Changes to a nanobody against a Brevundimonas nucleotidyltransferase family protein

A phenylalanine projecting from a helix was the most distinctive residue of the site examined on this Brevundimonas nucleotidyltransferase family protein. The binder was a 122-residue nanobody, numbered here sequentially and not by an antibody scheme. All structures and binding outcomes were computed, and none was measured.

Target sequence: MAATLTRPLLRDQALTRLRDLESRLRQMGIVSLFLFGSTARDEAGPDSDVDLFGDLDPERHFGFAYFGLSGEIGDLIGQKVDFMSRESLHPMLKDRIIASGVRVF

Starting nanobody: QVQLVESGGGLVQAGGSLRLSCAASGRTLSTYDIGWFRQAPGKERDIVAAIKWRGGVTYYADSVKGRFTISRDNAKNTVYLQMNSLKPEDTAVYYCNALTWRTYRNLDKLSWGQGTQVTVSS

Modelled complex:
Amino acid sequence: MAATLTRPLLRDQALTRLRDLESRLRQMGIVSLFLFGSTARDEAGPDSDVDLFGDLDPERHFGFAYFGLSGEIGDLIGQKVDFMSRESLHPMLKDRIIASGVRVF
Amino acid sequence: QVQLVESGGGLVQAGGSLRLSCAASGRTLSTYDIGWFRQAPGKERDIVAAIKWRGGVTYYADSVKGRFTISRDNAKNTVYLQMNSLKPEDTAVYYCNALTWRTYRNLDKLSWGQGTQVTVSS
């Protein structure tokens, strides 16, 4: 049995999986979501993270729970995910990341 | 699977400083979000600080903001907790652990190391 085909996750595959999950992700407190990074450019390698940023429900206090969002989204789409809130993006990179973002919802 | 070893604790007078280290063997820490926790006698284990696996995004408990700094050095495969302006209330055993979504739901089910004791005398 051929064991493994190591394929990068394509941009459209990531978008499809994430868009199918919009209701679930909104229940987690994510009110907007964008794909960026190598996956958004179709340059992802086999070990690349799916890079996401988004806005969180301002009425919901995440505190420490914010750090769990990457893992939960990753479990849902079957890929390693790096999620950051828009306001948590590094100031020196923020404009570039936002400009390159592809809206998921 | 990843084993984390805490070090750097000790006895220090109030107002003093300590730097704790969280070192991994077997796997690189560069792919893990890491948290520092502490547990005083008779109390539950509480989060102190956290850092995302890509540096620059951090969290601090209100009781330590402005006094503690979490950082990581991926070349040394180590996460640090710099503790300044220490108070007797900071006395506890300090632990580090990898953060997963399960971390936020059930700390008691995680695997914990021995920790490192910090004792702050008045």
């Amino acid at each position: 049995m051929a064991a493994t085909l190591t394929r990068p996750l394509l941009r459209d595959q990531a978008l499809t999986r994430l868009r199918d999950l919009e209701s679930r992700l909104r229940q987690m407190g994510i009110v907007s979501l964008f794909l960026f990074g190598s996956t958004a450019r179709d340059e992802a390698g086999p070990d690349s993270d799916v890079d996401l940023f988004g806005d969180l429900d301002p009425e919901r206090h995440f505190g420490f729970a914010y750090f769990g969002l990457s893992g939960e989204i990753g479990d849902l789409i079957g890929q390693k995910v790096d999620f950051m809130s828009r306001e948590s993006l590094h100031p020196m990179l923020k404009d570039r990341i936002i400009a390159s973002g592809v809206r998921v919802f | 699977q990843v084993q984390l070893v805490e070090s750097g604790g000790g006895l220090v007078q109030a107002g003093g400083s300590l730097r704790l280290s969280c070192a991994a063997s077997g796997r690189t820490l560069s792919t893990y979000d890491i948290g520092w926790f502490r547990q005083a006698p008779g109390k539950e284990r509480d989060i102190v600080a956290a850092i995302k696996w890509r540096g620059g995004v951090t969290y601090y408990a209100d009781s330590v903001k402005g006094r503690f700094t979490i950082s990581r050095d991926n070349a040394k495969n180590t996460v640090y907790l710099q503790m300044n302006s220490l108070k007797p209330e900071d006395t506890a055993v300090y632990y580090c652990n990898a953060l997963t979504w399960r971390t936020y739901r059930n700390l008691d089910k995680l695997s914990w190391g021995q920790g490192t004791q910090v004792t702050v005398s008045s």

In the starting model, that phenylalanine, F67, and the nearby target F64 met side chains from the nanobody's three binding loops (CDR1 to CDR3) and framework. CDR2 also reached the target aspartates D49, D51 and D82.

(1) The G55→T variant was predicted to bind the target worse than the starting design. Binder G55, in CDR2, had no consistent target contact, and the variant could not be placed reliably, so the contacts did not explain the loss.

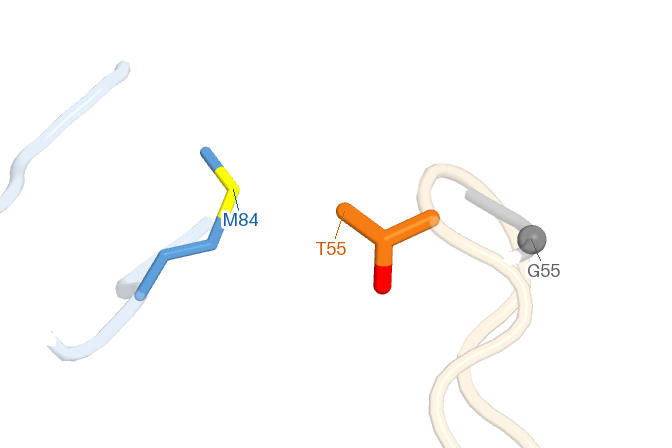
Binder G55→T near target M84, with the old side chain in gray, the new one in orange and the target in blue. Each close-up shows one of several predicted models, with close polar atoms joined by dashes; some don't hold up in repeat predictions, and the text doesn't count them.

(2) K52→L on the binder sent predicted binding down relative to the starting design. The CDR2 lysine had lain against target F67 and hydrogen-bonded to S70. Leucine cannot form that bond, which may have mattered, although no dependable model of the complex emerged.

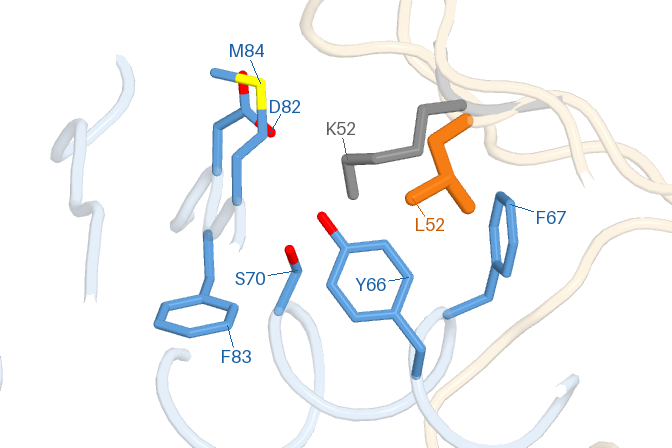
K52→L laid onto the earlier design's pose, with target F67, S70 and D82.

(3) The K52→H/G55→T/Y59→N variant was expected to bind more tightly than the starting design and became the best design so far. Within CDR2, H52 stayed against target F67 and hydrogen-bonded to D82 instead of S70, T55 gained contact with target M84, and N59 kept the tyrosine's contacts with target G63, F64 and F67. This comparison could not credit any single change, but it showed that one unfavorable alone, G55→T, could belong to a favorable set.

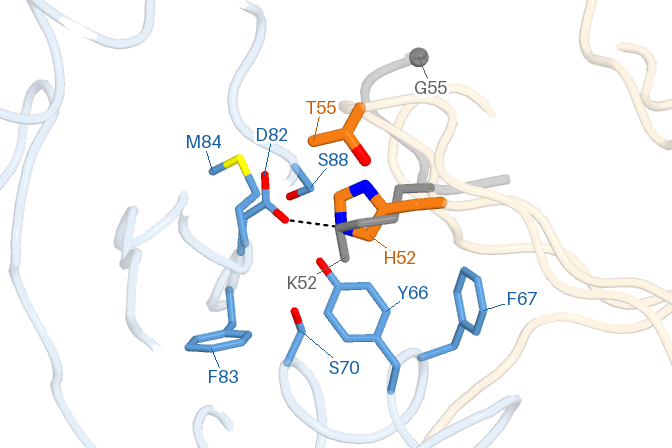
K52→H and G55→T, with target F67, S70, D82 and M84.

(4) The H52→N variant bound far worse, by prediction, than candidate 3. Binder H52 had touched target F67 while hydrogen-bonding to D82, and its replacement left the binding position uncertain. Asparagine can also form hydrogen bonds, so the shape and reach of the histidine ring may have been what suited this mixed aromatic and acidic surface.

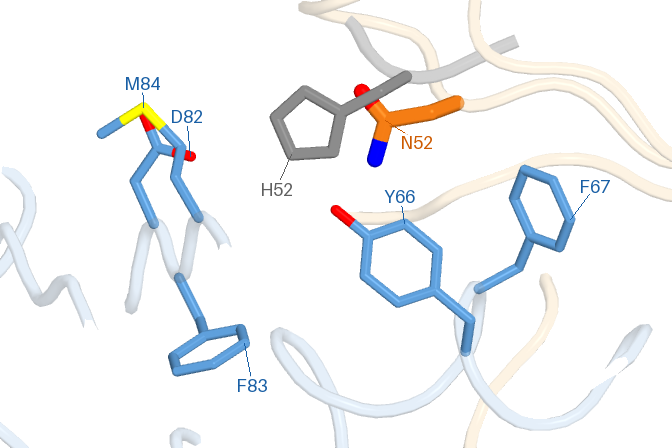
H52→N, with target F67, D82 and M84.

(5) With D33→N on the binder, computed binding went up relative to candidate 3, and the change was carried forward. This CDR1 position rested against target F67 both before and after. Because the two side chains are nearly identical in shape, the gain plausibly came from removing a negative charge beside a nonpolar ring, on an already acidic site.

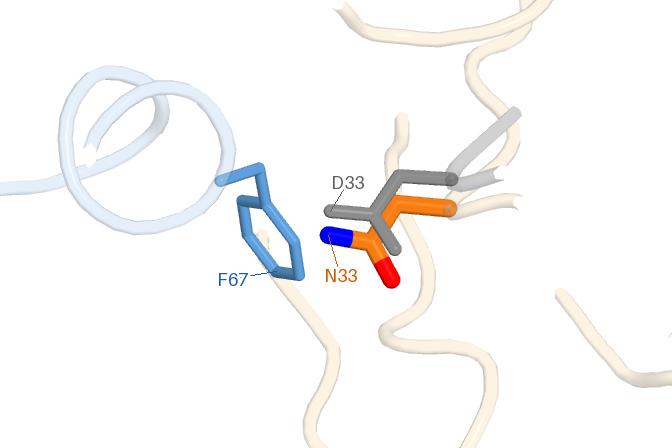
D33→N beside target F67.

(6) The A50→Y/V57→F/Y104→I variant was expected to bind much less tightly than candidate 5. In CDR2, A50 had contacted target F64 and F67, and V57 had met S88. In CDR3, Y104 had touched target F64 and G68 and hydrogen-bonded to the F64 backbone. No reliable complex was obtained; crowding or the loss of that bond could have been responsible.

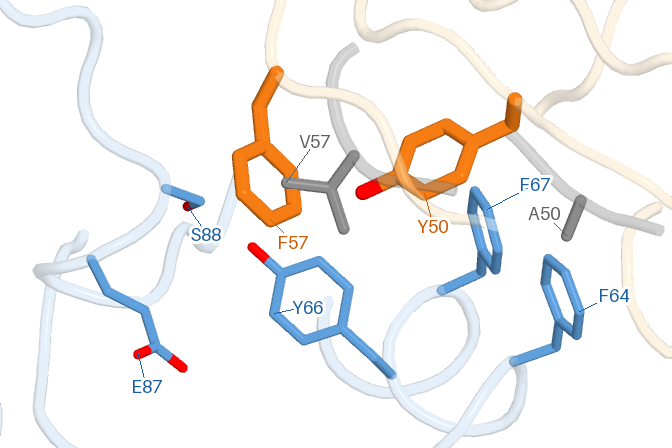
V57→F and A50→Y, with target F64, Y66, F67 and S88.

(7) The N59→Y variant was predicted to bind far worse than the best design so far. Binder N59 had sat against target G63, F64 and F67, and restoring the original tyrosine gave no convincing arrangement. Tyrosine had made those same contacts at the start, so the preference for the smaller amide may have depended on the other changes since adopted.

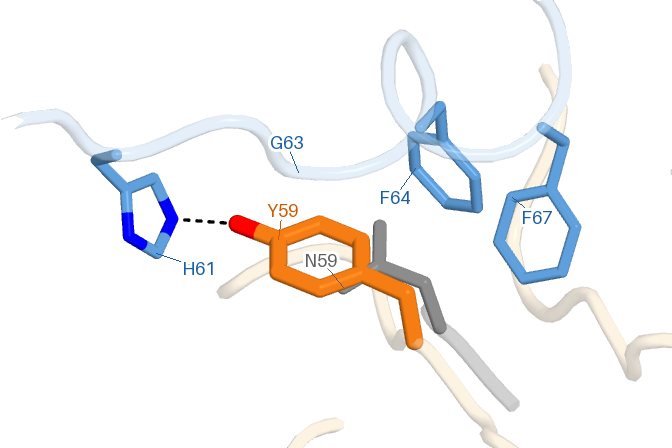
N59→Y, with target G63, F64 and F67.

(8) A50→E/I51→Y/L99→Y on the binder sent modelled binding sharply down from candidate 5. Binder A50 had met both target phenylalanines, I51 had only grazed F67, and L99 in CDR3 had leaned on that ring. The variant's placement was unresolved. A carboxylate against aromatic rings was a plausible liability, but its effect could not be separated from those of the tyrosines.

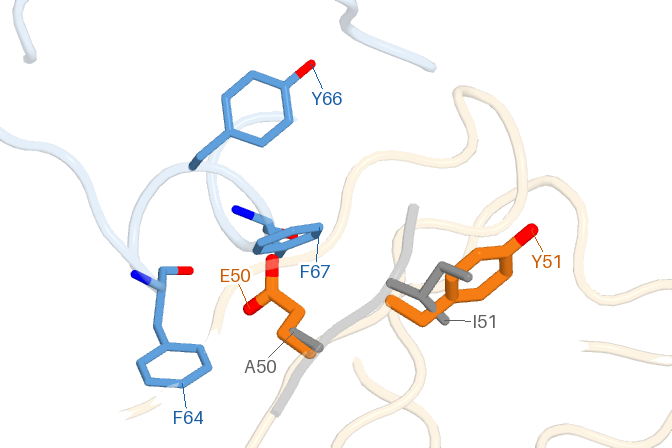
A50→E and I51→Y laid onto the earlier design's pose, with target F64, Y66 and F67.

(9) The V57→G variant was expected to bind less tightly than candidate 5. The valine's contact with target S88 disappeared, and glycine only brushed F67. A new salt bridge between binder R105 and target E72 apparently did not make up for the lost packing or for a more flexible CDR2.

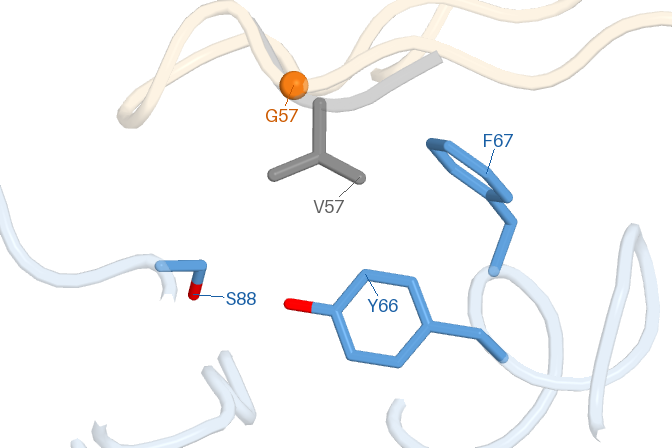
V57→G, with target Y66, F67 and S88.

(10) The A50→Y variant bound far worse in the calculations than the best design so far. The alanine methyl group had fitted against target F64 and F67, whereas the tyrosine variant found no clear position, probably for lack of room. This change alone was therefore enough for a large predicted loss, though its companions in candidate 6 were not thereby shown to be harmless.

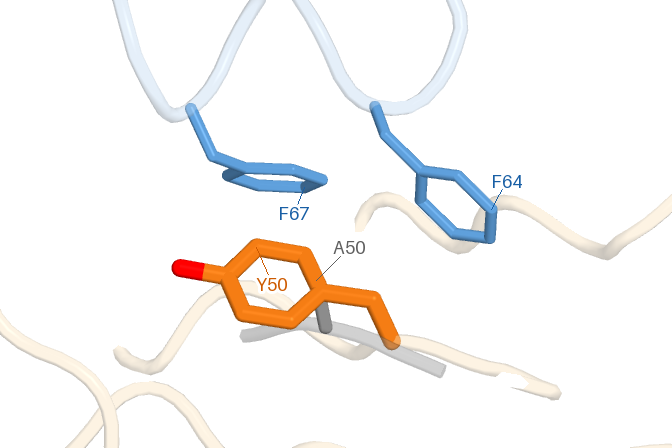
A50→Y, with target F64 and F67.

(11) With N33→T on the binder, predicted binding fell steeply from candidate 5. Aspartate and asparagine had both lain against target F67, but threonine yielded no trustworthy complex. Its shorter side chain, branched close to the backbone, may have fitted the ring poorly, suggesting that neutrality alone was insufficient here.

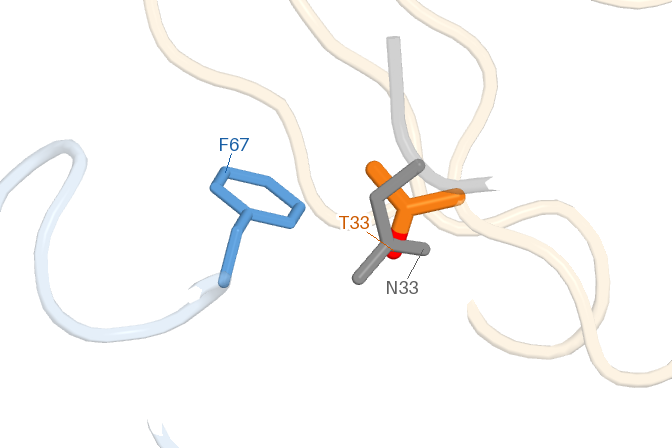
N33→T beside target F67.

(12) The A50→G/T58→R/Y104→P variant was expected to bind much less tightly than candidate 5. It removed the binder's methyl group beside target F64 and F67, put a long cation where T58 had scarcely reached F67, and replaced the tyrosine that met F64 and G68 with a backbone-constraining proline. The complex could not be modelled with confidence, and any of these might have contributed.

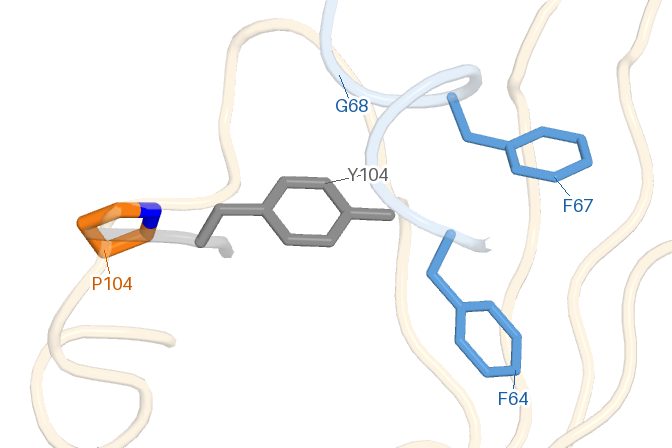
Y104→P laid onto the earlier design's pose, with target F64, F67 and G68.

(13) The Y32→K variant was predicted to bind far better than candidate 5 and became the best design so far. The CDR1 tyrosine had made no lasting target contact, whereas lysine formed a salt bridge with target D49 and lay against D82. Elsewhere, binder V57 gained contact with target F67, binder H52 lost a hydrogen bond to the target F83 backbone, and binder W53 lost contact with D82. Pairing a positive charge with the acidic patch probably outweighed those losses.

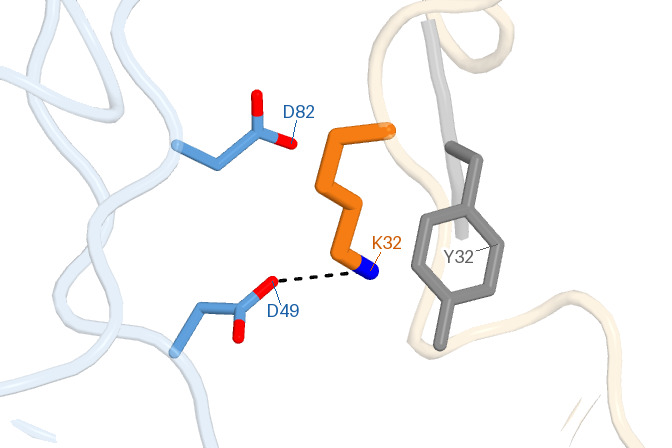
Y32→K, with target D49 and D82.

(14) K32→V on the binder took computed binding far below that of candidate 13. Valine kept neither the salt bridge to target D49 nor the contact with D82, and binder V57 no longer pressed on F67. Binder W53 and W101 gained contacts with target D82 and D75, respectively, without making up the difference. With tyrosine and valine both inferior, lysine's charge and reach were the likely advantage.

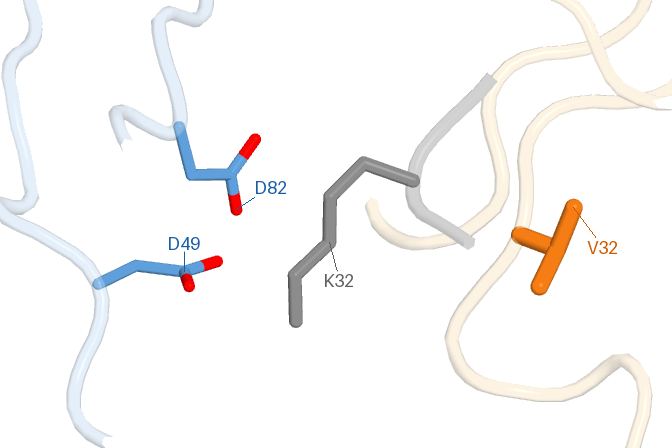
K32→V, with target D49 and D82.

(15) The R54→D variant was expected to bind much less tightly than candidate 13. The CDR2 arginine had formed salt bridges with target D51 and D82 and rested on M84. Aspartate instead put a negative charge near D82, presumably turning attraction into repulsion. The salt bridge from binder K32 to target D49 and the contact of binder H52 with F67 were also lost.

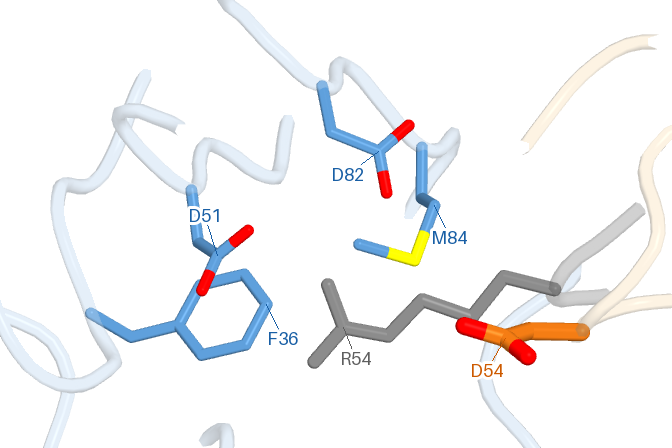
R54→D, with target D51, D82 and M84.

(16) The I51→F/R54→G/T55→N variant was predicted to bind far worse than candidate 13. Binder I51 had only skimmed target F67, R54 had paired with D51 and D82, and T55 had touched M84 and S88. No credible binding position was found. Losing the arginine's salt bridges was a likely contributor, although these changes were not tested separately.

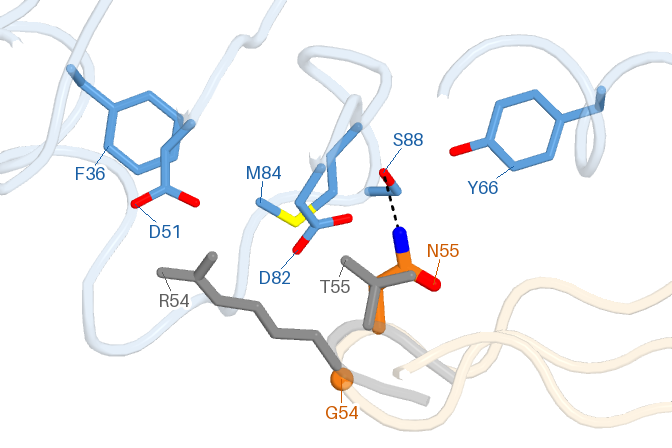
T55→N and R54→G, with target D51, D82, M84 and S88.

Candidate 13 was the best design overall. It carried Y32→K/D33→N/K52→H/G55→T/Y59→N, had a confidently modelled interface, and was predicted to bind far better than the starting nanobody.

Final nanobody: QVQLVESGGGLVQAGGSLRLSCAASGRTLSTKNIGWFRQAPGKERDIVAAIHWRTGVTNYADSVKGRFTISRDNAKNTVYLQMNSLKPEDTAVYYCNALTWRTYRNLDKLSWGQGTQVTVSS

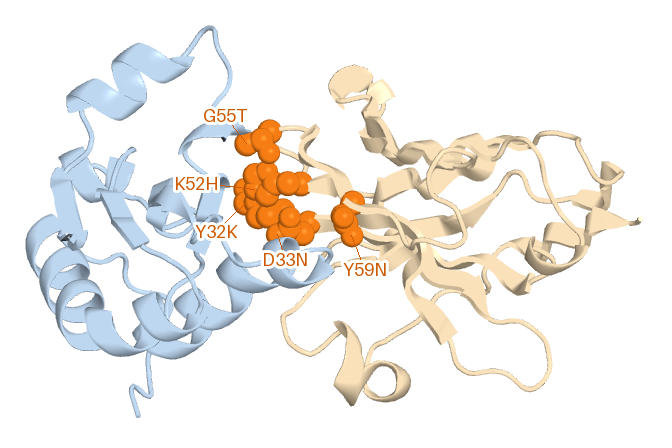
The whole final complex, with the target in pale blue, the binder in pale orange and side chains that differ from the start as orange spheres.

The predictions favored a binder that served two adjoining target surfaces. The acidic patch called for long, positive side chains, with binder K32 pairing with target D49 and binder R54 with D51 and D82. The aromatic patch of target F64 and F67 favored compact, neutral partners: alanine at binder position 50 and asparagine at 33 and 59, with N33 also hydrogen-bonding to the F67 backbone in the final model. Histidine at 52 linked the two patches, and valine was preferred to glycine at 57. Binder T55 covered target M84 and S88, while binder I47, L99 and W101 added packing along the helix, although no individual benefit was established for these residues. The predictions argued against an acid at 54, tyrosine or valine at 32, tyrosine at 50 or 59, threonine at 33, and leucine or asparagine at 52.